# Editing an antibody Fv against an Enterobacterales repressor

Target, the repressor or one domain of it: MYKEDAIKFFGSKSKLAAAANVSRPSVTRWGKIIPKLRAMELAALTNGALQYEAGLYAAQDNGGTEEELNHENQSSD

Starting Fv: VH: DVQLVESGGGLVQPGGSLRLSCTVSGITITDKFITWVRQAPGKGLEYIGYIYSPRNQYYADSVKGRFTISKDTSKNTVYLQMNSLRAEDTAVYYCARQLPSEFGFDLWGQGTLVTVSS VL: DIQMTQSPSTLSASVGDRVTITCQSSQNLNRISLLSWYQQKPGKAPKLLIYWADELESGVPSRFSGSGSGTEFTLTISSLQPDDFATYYCAGVSPGLKYTFGQGTKLEIK

Predicted complex (target, then binder):
């Protein structure tokens, strides 16, 4: 889930932060890709209108943390 | 300005079928949530469901399996196909736009009356 | 499924009164309190007043306000005007964009 798409969907960083149950500074600190847990919660909240794309989180296959997902367009494989 | 206009309401017998239309002007519906809400005479509002895309839609349990929502972007129109109609489906049927940023229905059509009776 | 219960079912009040309508959900709606309030006059479609429990929709008079979180929400009209006699509905949102309306509150002139 790209942060830019989620901001556009909710209309602002503040509304995205509220929907994700985080502070607005937390949203600002996120990279281009929303952390996996929050992305899964936002996908469920929006019934998949905001997509959780597992390929964007491939680094998690090694037991990494959400912080390892803070990178540019690396839905690697 | 943006407008939603329902049509296709009327009298139908129990067990029958009816298709309602929601024609939208002023915006394209390709990336919009369009929702159906009904109101039985003298009763409150009842959420039916929505369509965003062919793979992103929802139906309330009261209509699931009997009602189908579809979107024709070439006609900028959303349809509500109602099958196996019952007397309790008698209501005014509204279509509405749901704004994702508000999680609310900010624009409504005028409604169309469906009466299920002999 | 989540049920939304409004109280009172009917409220009689005079112009200038402060009125409060409550909406209670059977479970917590969402951590961000996705609740909206609607006004409906006879023969007309509903009109959105409040979203996210306390945000005023554009063009709605400032005498309307919303509050609450979790399971209990209120709509307040600070000074009732003749145009405010109508039926009011809350609508709660569950995960998966599942909306549930309250049964409505009819606000009548005393």
């Amino acid at each position: 889930m790209y942060k830019e798409d989620a901001i556009k969907f909710f209309g602002s960083k503040s509304k995205l932060a509220a929907a994700a149950n985080v502070s607005r500074p937390s949203v600002t600190r996120w990279g281009k890709i929303i952390p996996k847990l929050r992305a899964m919660e936002l996908a469920a909240l929006t019934n998949g209108a905001l997509q959780y794309e597992a390929g964007l989180y491939a680094a998690q296959d090694n037991g990494g943390t959400e912080e390892e997902l803070n990178h540019e367009n690396q839905s690697s494989d | 300005d943006v407008q939603l206009v329902e049509s296709g309401g009327g009298l139908v017998q129990p067990g029958g079928s009816l298709r309602l239309s929601c024609t939208v002007s002023g915006i394209t519906i390709t990336d919009k949530f369009i929702t159906w809400v009904r109101q039985a005479p003298g009763k409150g509002l009842e959420y039916i469901g929505y369509i965003y895309s062919p793979r992103n839609q929802y139906y309330a349990d009261s209509v699931k399996g009997r009602f189908t929502i579809s979107k024709d972007t070439s006609k900028n129109t959303v349809y509500l196909q109602m099958n196996s109609l019952r007397a309790e489906d008698t209501a005014v049927y509204y279509c509405a736009r749901q704004l994702p940023s508000e999680f609310g229905f900010d624009l409504w059509g005028q409604g169309t009356l469906v009466t299920v009776s002999s | 499924d989540i049920q939304m219960t409004q109280s009172p079912s009917t409220l009689s009040a005079s112009v200038g009164d402060r009125v409060t309508i409550t909406c209670q959900s059977s479970q917590n709606l969402n951590r961000i309190s996705l609740l909206s309030w609607y006004q409906q006059k006879p023969g007309k479609a509903p009109k959105l007043l409040i979203y996210w429990a306390d945000e005023l929709e554009s063009g709605v008079p400032s005498r309307f306000s919303g509050s609450g979180s979790g399971t209990e929400f209120t709509l307040t009209i600070s000074s009732l005007q003749p145009d405010d006699f109508a039926t009011y509905y809350c609508a709660g949102v569950s995960p998966g964009l599942k909306y549930t309306f309250g049964q409505g509150t009819k606000l009548e002139i005393k």

The site combined helical residues (F9, F10, K15, A18, A19, A44 to T46) with loop residues (N21 to S23, N47 to A49). Initially, VH covered F9, F10, L45 and A49 and hydrogen-bonded to N47, while VL met K15, A18, A19, N21 and A44 to N47.

All structures and binding outcomes here were predicted, not measured. Numbering is sequential along each chain, and residues without a VH or VL label are the target's. The reference is the best design so far, beginning with the starting Fv.

## Round 1: VL N30G

Predicted binding by this variant resembled that of the reference, which stayed. VL N30 in CDR-L1 had only grazed L45, and glycine made no steady contact, so there was apparently little to lose.

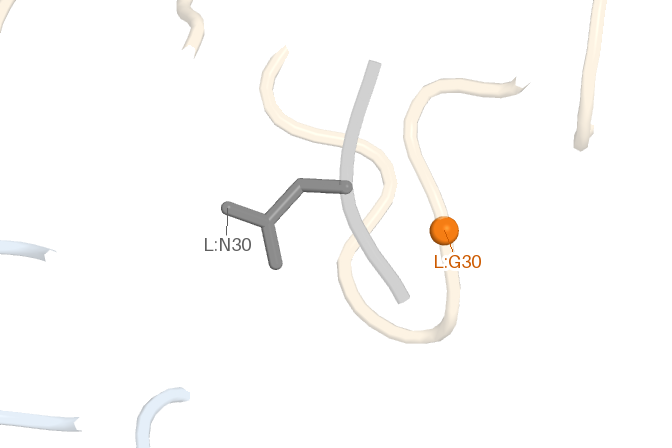
VL N30G, with the old binder laid onto the new pose (old side chain gray, new orange); target residues, blue in close-ups, are too distant to appear. The close-ups each come from a single predicted structure, whose polar contacts are dashed; a bond that most other predictions lack is treated as absent in the text.

## Round 2: VL L34R + VL G96P

The expected effect on affinity was detrimental, and the pair was dropped. VL L34 had brushed L45, and VL G96 in CDR-L3 had shared a backbone hydrogen bond with A44. Proline cannot donate such a bond, and arginine brings charge near a hydrophobic residue, but no reliable pose emerged to test either explanation.

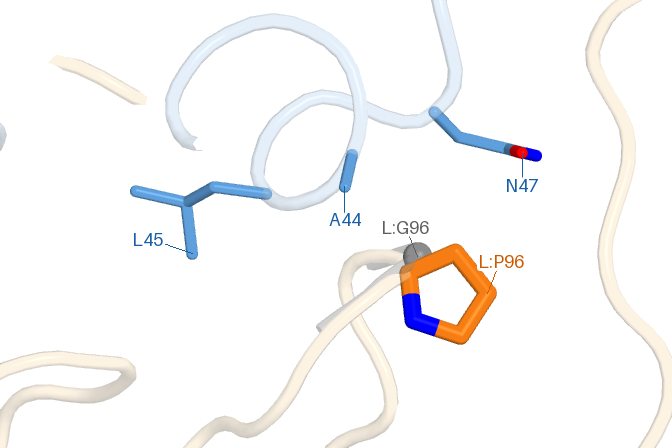
VL G96P with target A44, L45 and N47.

## Round 3: VH F103L + VL G96P

This variant was predicted to bind better and became the reference. VH F103 in CDR-H3 had packed against F10 and L45, whereas leucine only skimmed F10. VL P96 traded the A44 bond for packing against N47.

Nearby, VH N56 gained N47 packing and a hydrogen bond to the T46 backbone, and the VH Q57 backbone bonded to N47. Three contacts disappeared: VH F33 with A49, VL I32 with A19 and VL L97 with N47. The Fv may have settled better around N47, though neither edit can be credited alone.

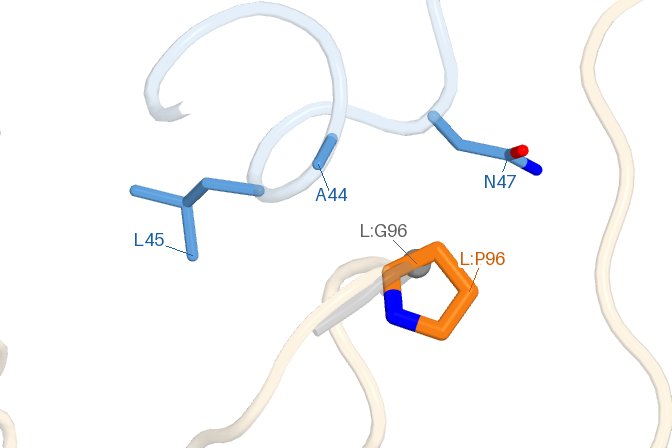
VL G96P beside target A44, L45 and N47.

## Round 4: VH Q57L + VH S101V + VL W52L + VL P96V

Together, these edits severely compromised predicted affinity and were discarded. The backbones of VH Q57 and VH S101 had bonded to N47 and K15, VL W52 had covered A18 and A19, and VL P96 had met N47. Leucine offers small alanines less surface than tryptophan does, but without a credible pose, that is only one possible cause.

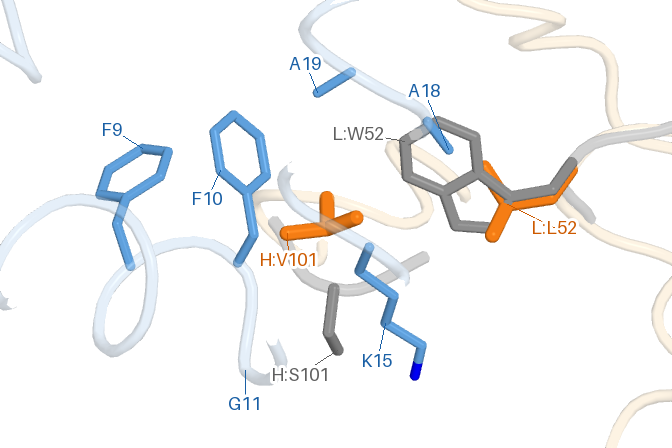
VH S101V and VL W52L laid onto the earlier pose, with target F9, F10, G11, K15, A18 and A19.

## Round 5: VH Q57I + VL N30G

Modelled binding trailed that of the reference, so neither edit was kept. VH I57 in CDR-H2 retained the backbone hydrogen bond to N47, and VL G30 grazed N21 just as asparagine had. The contacts did not explain the loss.

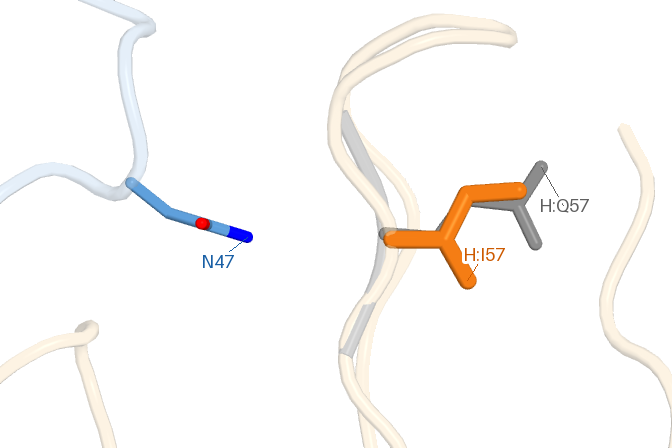
VH Q57I with target N47.

## Round 6: VH Q57I

No real effect on affinity was expected, and the reference stood. The bond to N47 again survived. Because it used the binder's main chain, it plausibly tolerated a hydrophobic side chain in place of a polar one.

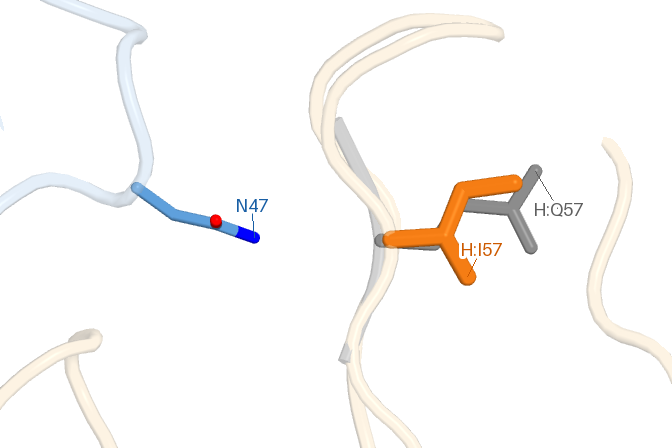
VH Q57I next to target N47.

## Round 7: VH F33Y + VH N56W + VH P100S + VL P95V

The prediction judged binding far worse, and the set was rejected. VH F33 and VH P100 had rested on F9, VL P95 on L45, and VH N56 had bonded to the T46 and N47 backbone. No trustworthy pose remained. Added polarity at F9, tryptophan's bulk or the loss of two loop-stiffening prolines could each have contributed.

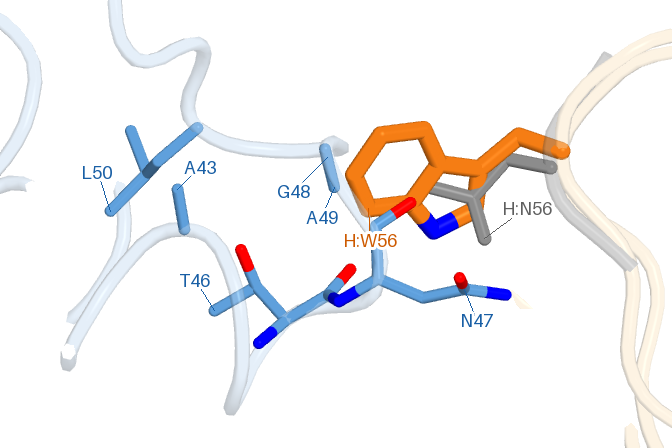
VH N56W laid onto the earlier pose, with target A43, T46, N47, G48, A49 and L50.

## Round 8: VH Y52V + VH N56S + VH P100V + VL P95R

Introducing these edits sharply reduced computed affinity, and none was retained. The original residues had met A49, T46 and N47, F9, and L45, respectively. The model could not place the variant with confidence. Shorter CDR-H2 side chains may have fallen short of the target, and arginine may have suited L45 poorly.

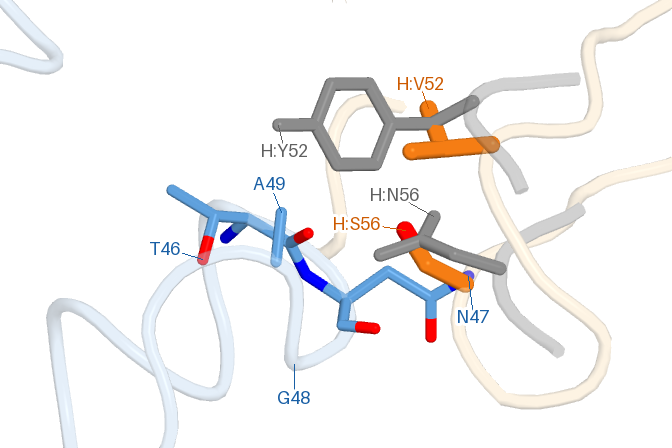
VH N56S and VH Y52V laid onto the earlier pose, with target T46, N47, G48 and A49.

## Round 9: VH F33L + VL L34I

Predicted binding fell behind the reference, which was kept. In CDR-H1, VH F33 had packed against F9, but leucine found no steady partner. VL L34's packing on L45 faded to a light touch with isoleucine. VH L103 gained packing on F10, apparently too little to compensate. Shape seemed to matter as well as hydrophobicity.

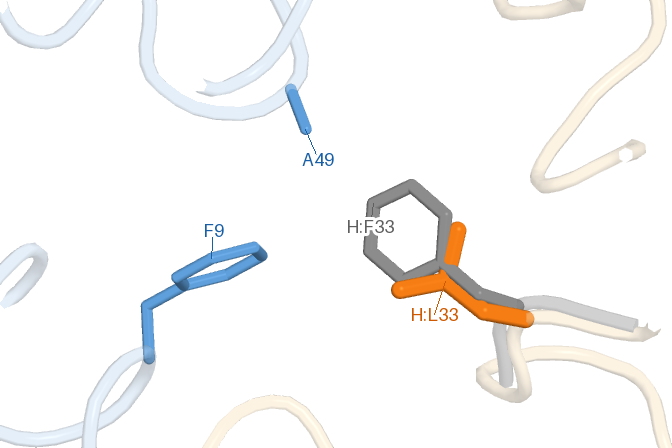
VH F33L with target F9 and A49.

## Round 10: VH N56V + VH E102S + VL N30G + VL I32N

The predicted effect on affinity was beneficial, and all four were carried forward. VH V56 gave up asparagine's hydrogen bonds to the T46 and N47 backbone but packed against N47 and A49, while VH F33 regained A49. VL N32 reached A18, where isoleucine had lacked a steady contact. VH S102 still had no steady partner, and VL G30 still grazed N21.

Compact nonpolar packing around A49 may have outweighed the lost bonds, although no edit was isolated.

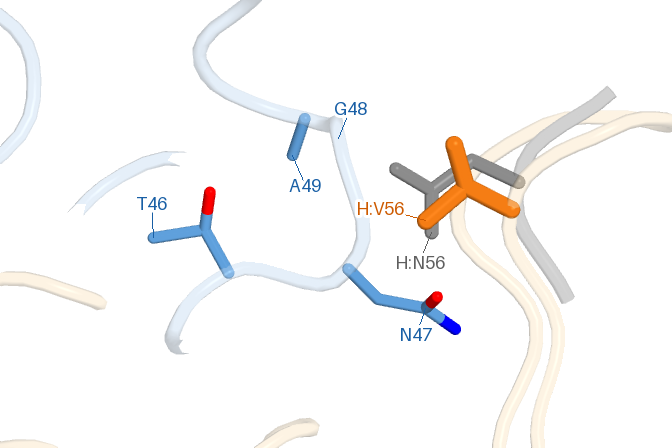
VH N56V with target T46, N47, G48 and A49.

## Round 11: VL R31N + VL Y51D

Binding was modelled as worse, so the pair was dropped. VL R31 had bonded to N21 through its backbone, whereas asparagine only packed there. Framework residue VL Y51 lost its faint contact with K15, and aspartate formed no salt bridge in return. An opposite charge presumably needs the right reach to help.

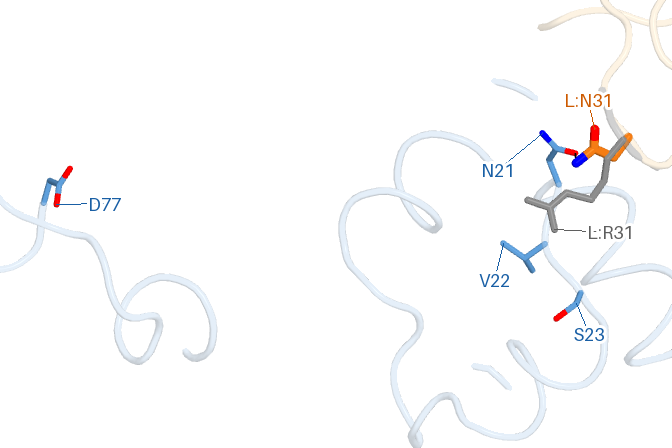
VL R31N with target N21, V22, S23 and D77.

## Round 12: VL L34R

Introduced alone, this edit improved predicted affinity and gave a new reference. Leucine had merely brushed L45. Arginine packed against it and hydrogen-bonded to the A19 backbone, plausibly because it combines a long aliphatic stem with a polar tip. The same arginine and VL P96 had lost together in round 2, so the surrounding sequence seemed to matter.

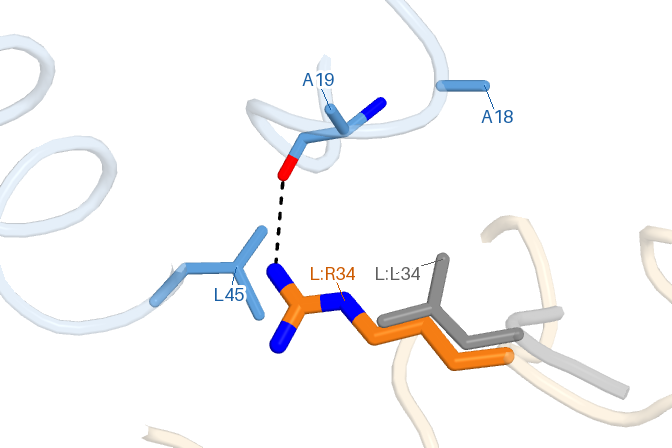
VL L34R with target A18, A19 and L45.

## Round 13: VH Y52F + VH P100Y + VL R31Q + VL P96H

Computed binding lagged far behind the reference, and the set was discarded. VH Y52 had met A49, VH P100 both F9 and F10, VL R31 both N21 and S23, and VL P96 N47. Larger rings replacing the prolines may have crowded the interface or reshaped the loops, but no dependable pose showed which edit mattered.

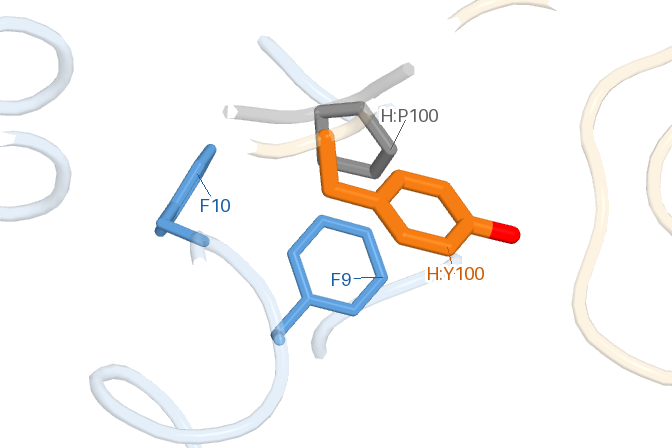
VH P100Y laid onto the earlier pose, with target F9 and F10.

## Round 14: VL G30N + VL P95N

The expected effect on affinity was strongly detrimental, and the reference stayed. VL G30 had grazed N21 and VL P95 had packed against L45, while the variant had no convincing pose. Earlier references had accommodated VL N30, so suspicion falls more on replacing proline with a polar residue beside L45.

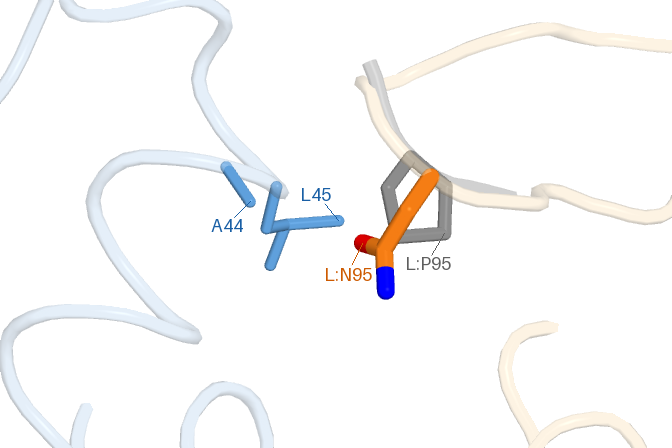
VL P95N laid onto the earlier pose, with target A44 and L45.

## Round 15: VH Q57I + VL S33G

This pair was judged to bind better in the prediction and was carried forward. VH I57 kept the backbone bond to N47, and VL position 33 had no steady contact before or after. VL R34 actually lost its A19 bond and L45 packing, so the contacts did not explain the gain. Glycine may have relaxed CDR-L1, but it was never tested alone.

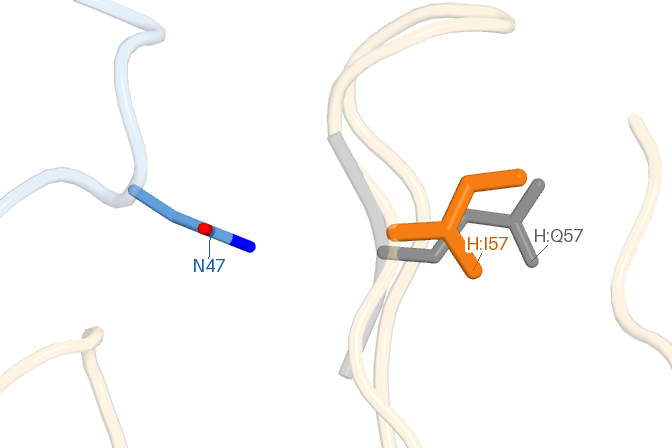
VH Q57I beside target N47.

## Round 16: VH P100V + VL P95L

These edits compromised modelled affinity and were not kept. VH V100 still packed against F9 and F10, and VL L95 kept L45 and added A44, but VH F33 lost F9. The prolines may have provided loop shape that hydrophobic replacements could not.

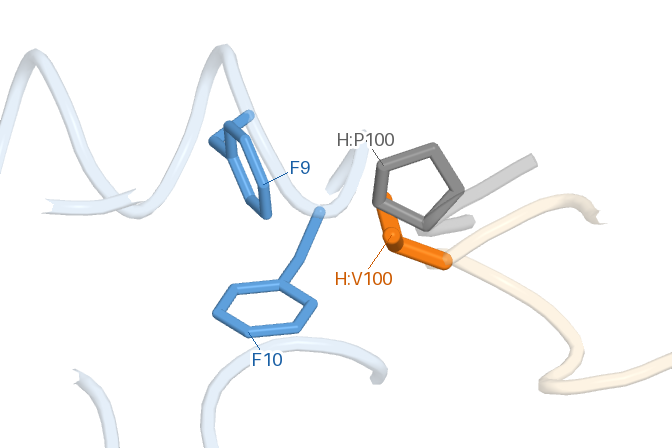
VH P100V with target F9 and F10.

## Round 17: VH R55S

Predicted binding was on a par with the reference, which stood. Neither arginine nor serine made a steady contact from this CDR-H2 position, so its charge seemed dispensable.

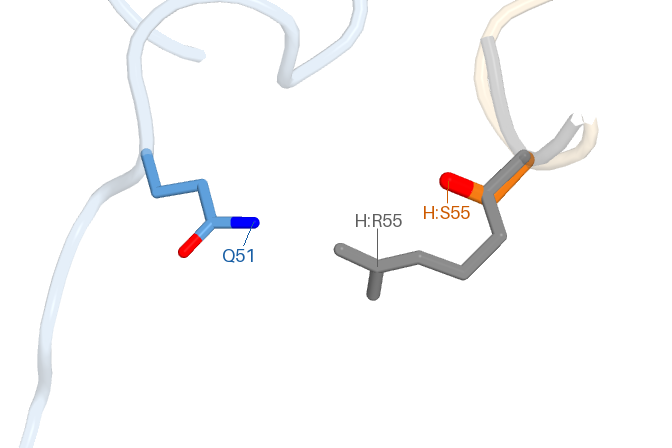
VH R55S with target Q51.

## The best design

The round 15 design ranked best, with a confidently modelled interface and far better predicted binding than the start. It carried VH N56V + VH Q57I + VH E102S + VH F103L and VL N30G + VL I32N + VL S33G + VL L34R + VL G96P.

Final Fv: VH: DVQLVESGGGLVQPGGSLRLSCTVSGITITDKFITWVRQAPGKGLEYIGYIYSPRVIYYADSVKGRFTISKDTSKNTVYLQMNSLRAEDTAVYYCARQLPSSLGFDLWGQGTLVTVSS VL: DIQMTQSPSTLSASVGDRVTITCQSSQNLGRNGRLSWYQQKPGKAPKLLIYWADELESGVPSRFSGSGSGTEFTLTISSLQPDDFATYYCAGVSPPLKYTFGQGTKLEIK

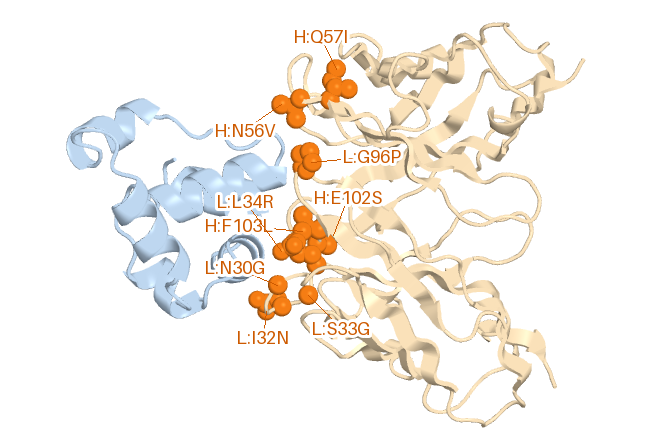
The final complex, target pale blue and binder pale orange, with side chains that differ from the start as orange spheres.

## What this target wants

Around F9, F10 and L45, the predictions favor shaped nonpolar surfaces: aromatic VH F33 and proline VH P100 on the phenylalanines, and VL P95 and VL L97 on L45, the latter adding a backbone hydrogen bond.

At N47, they favor hydrogen bonds from VH Y50 and the VH I57 backbone, flanked by compact VH V56 and VL P96. VH Y52, VH V56 and VH F33 cover A49.

Along K15 to V22, they favor the broad VL W52 ring over the alanines, VL N32 against A18, acidic VL E55 in a salt bridge with K15, and VL R31 with its backbone bonded to N21. VL R34 helped when introduced alone, although its contacts did not last.

The predictions argue against replacing VH P100 or VL P95, shrinking the contacting aromatics VH F33, VH Y52 and VL W52, or shortening VL R31. Every such variant lost, but each carried other edits, so these warnings remain inferences.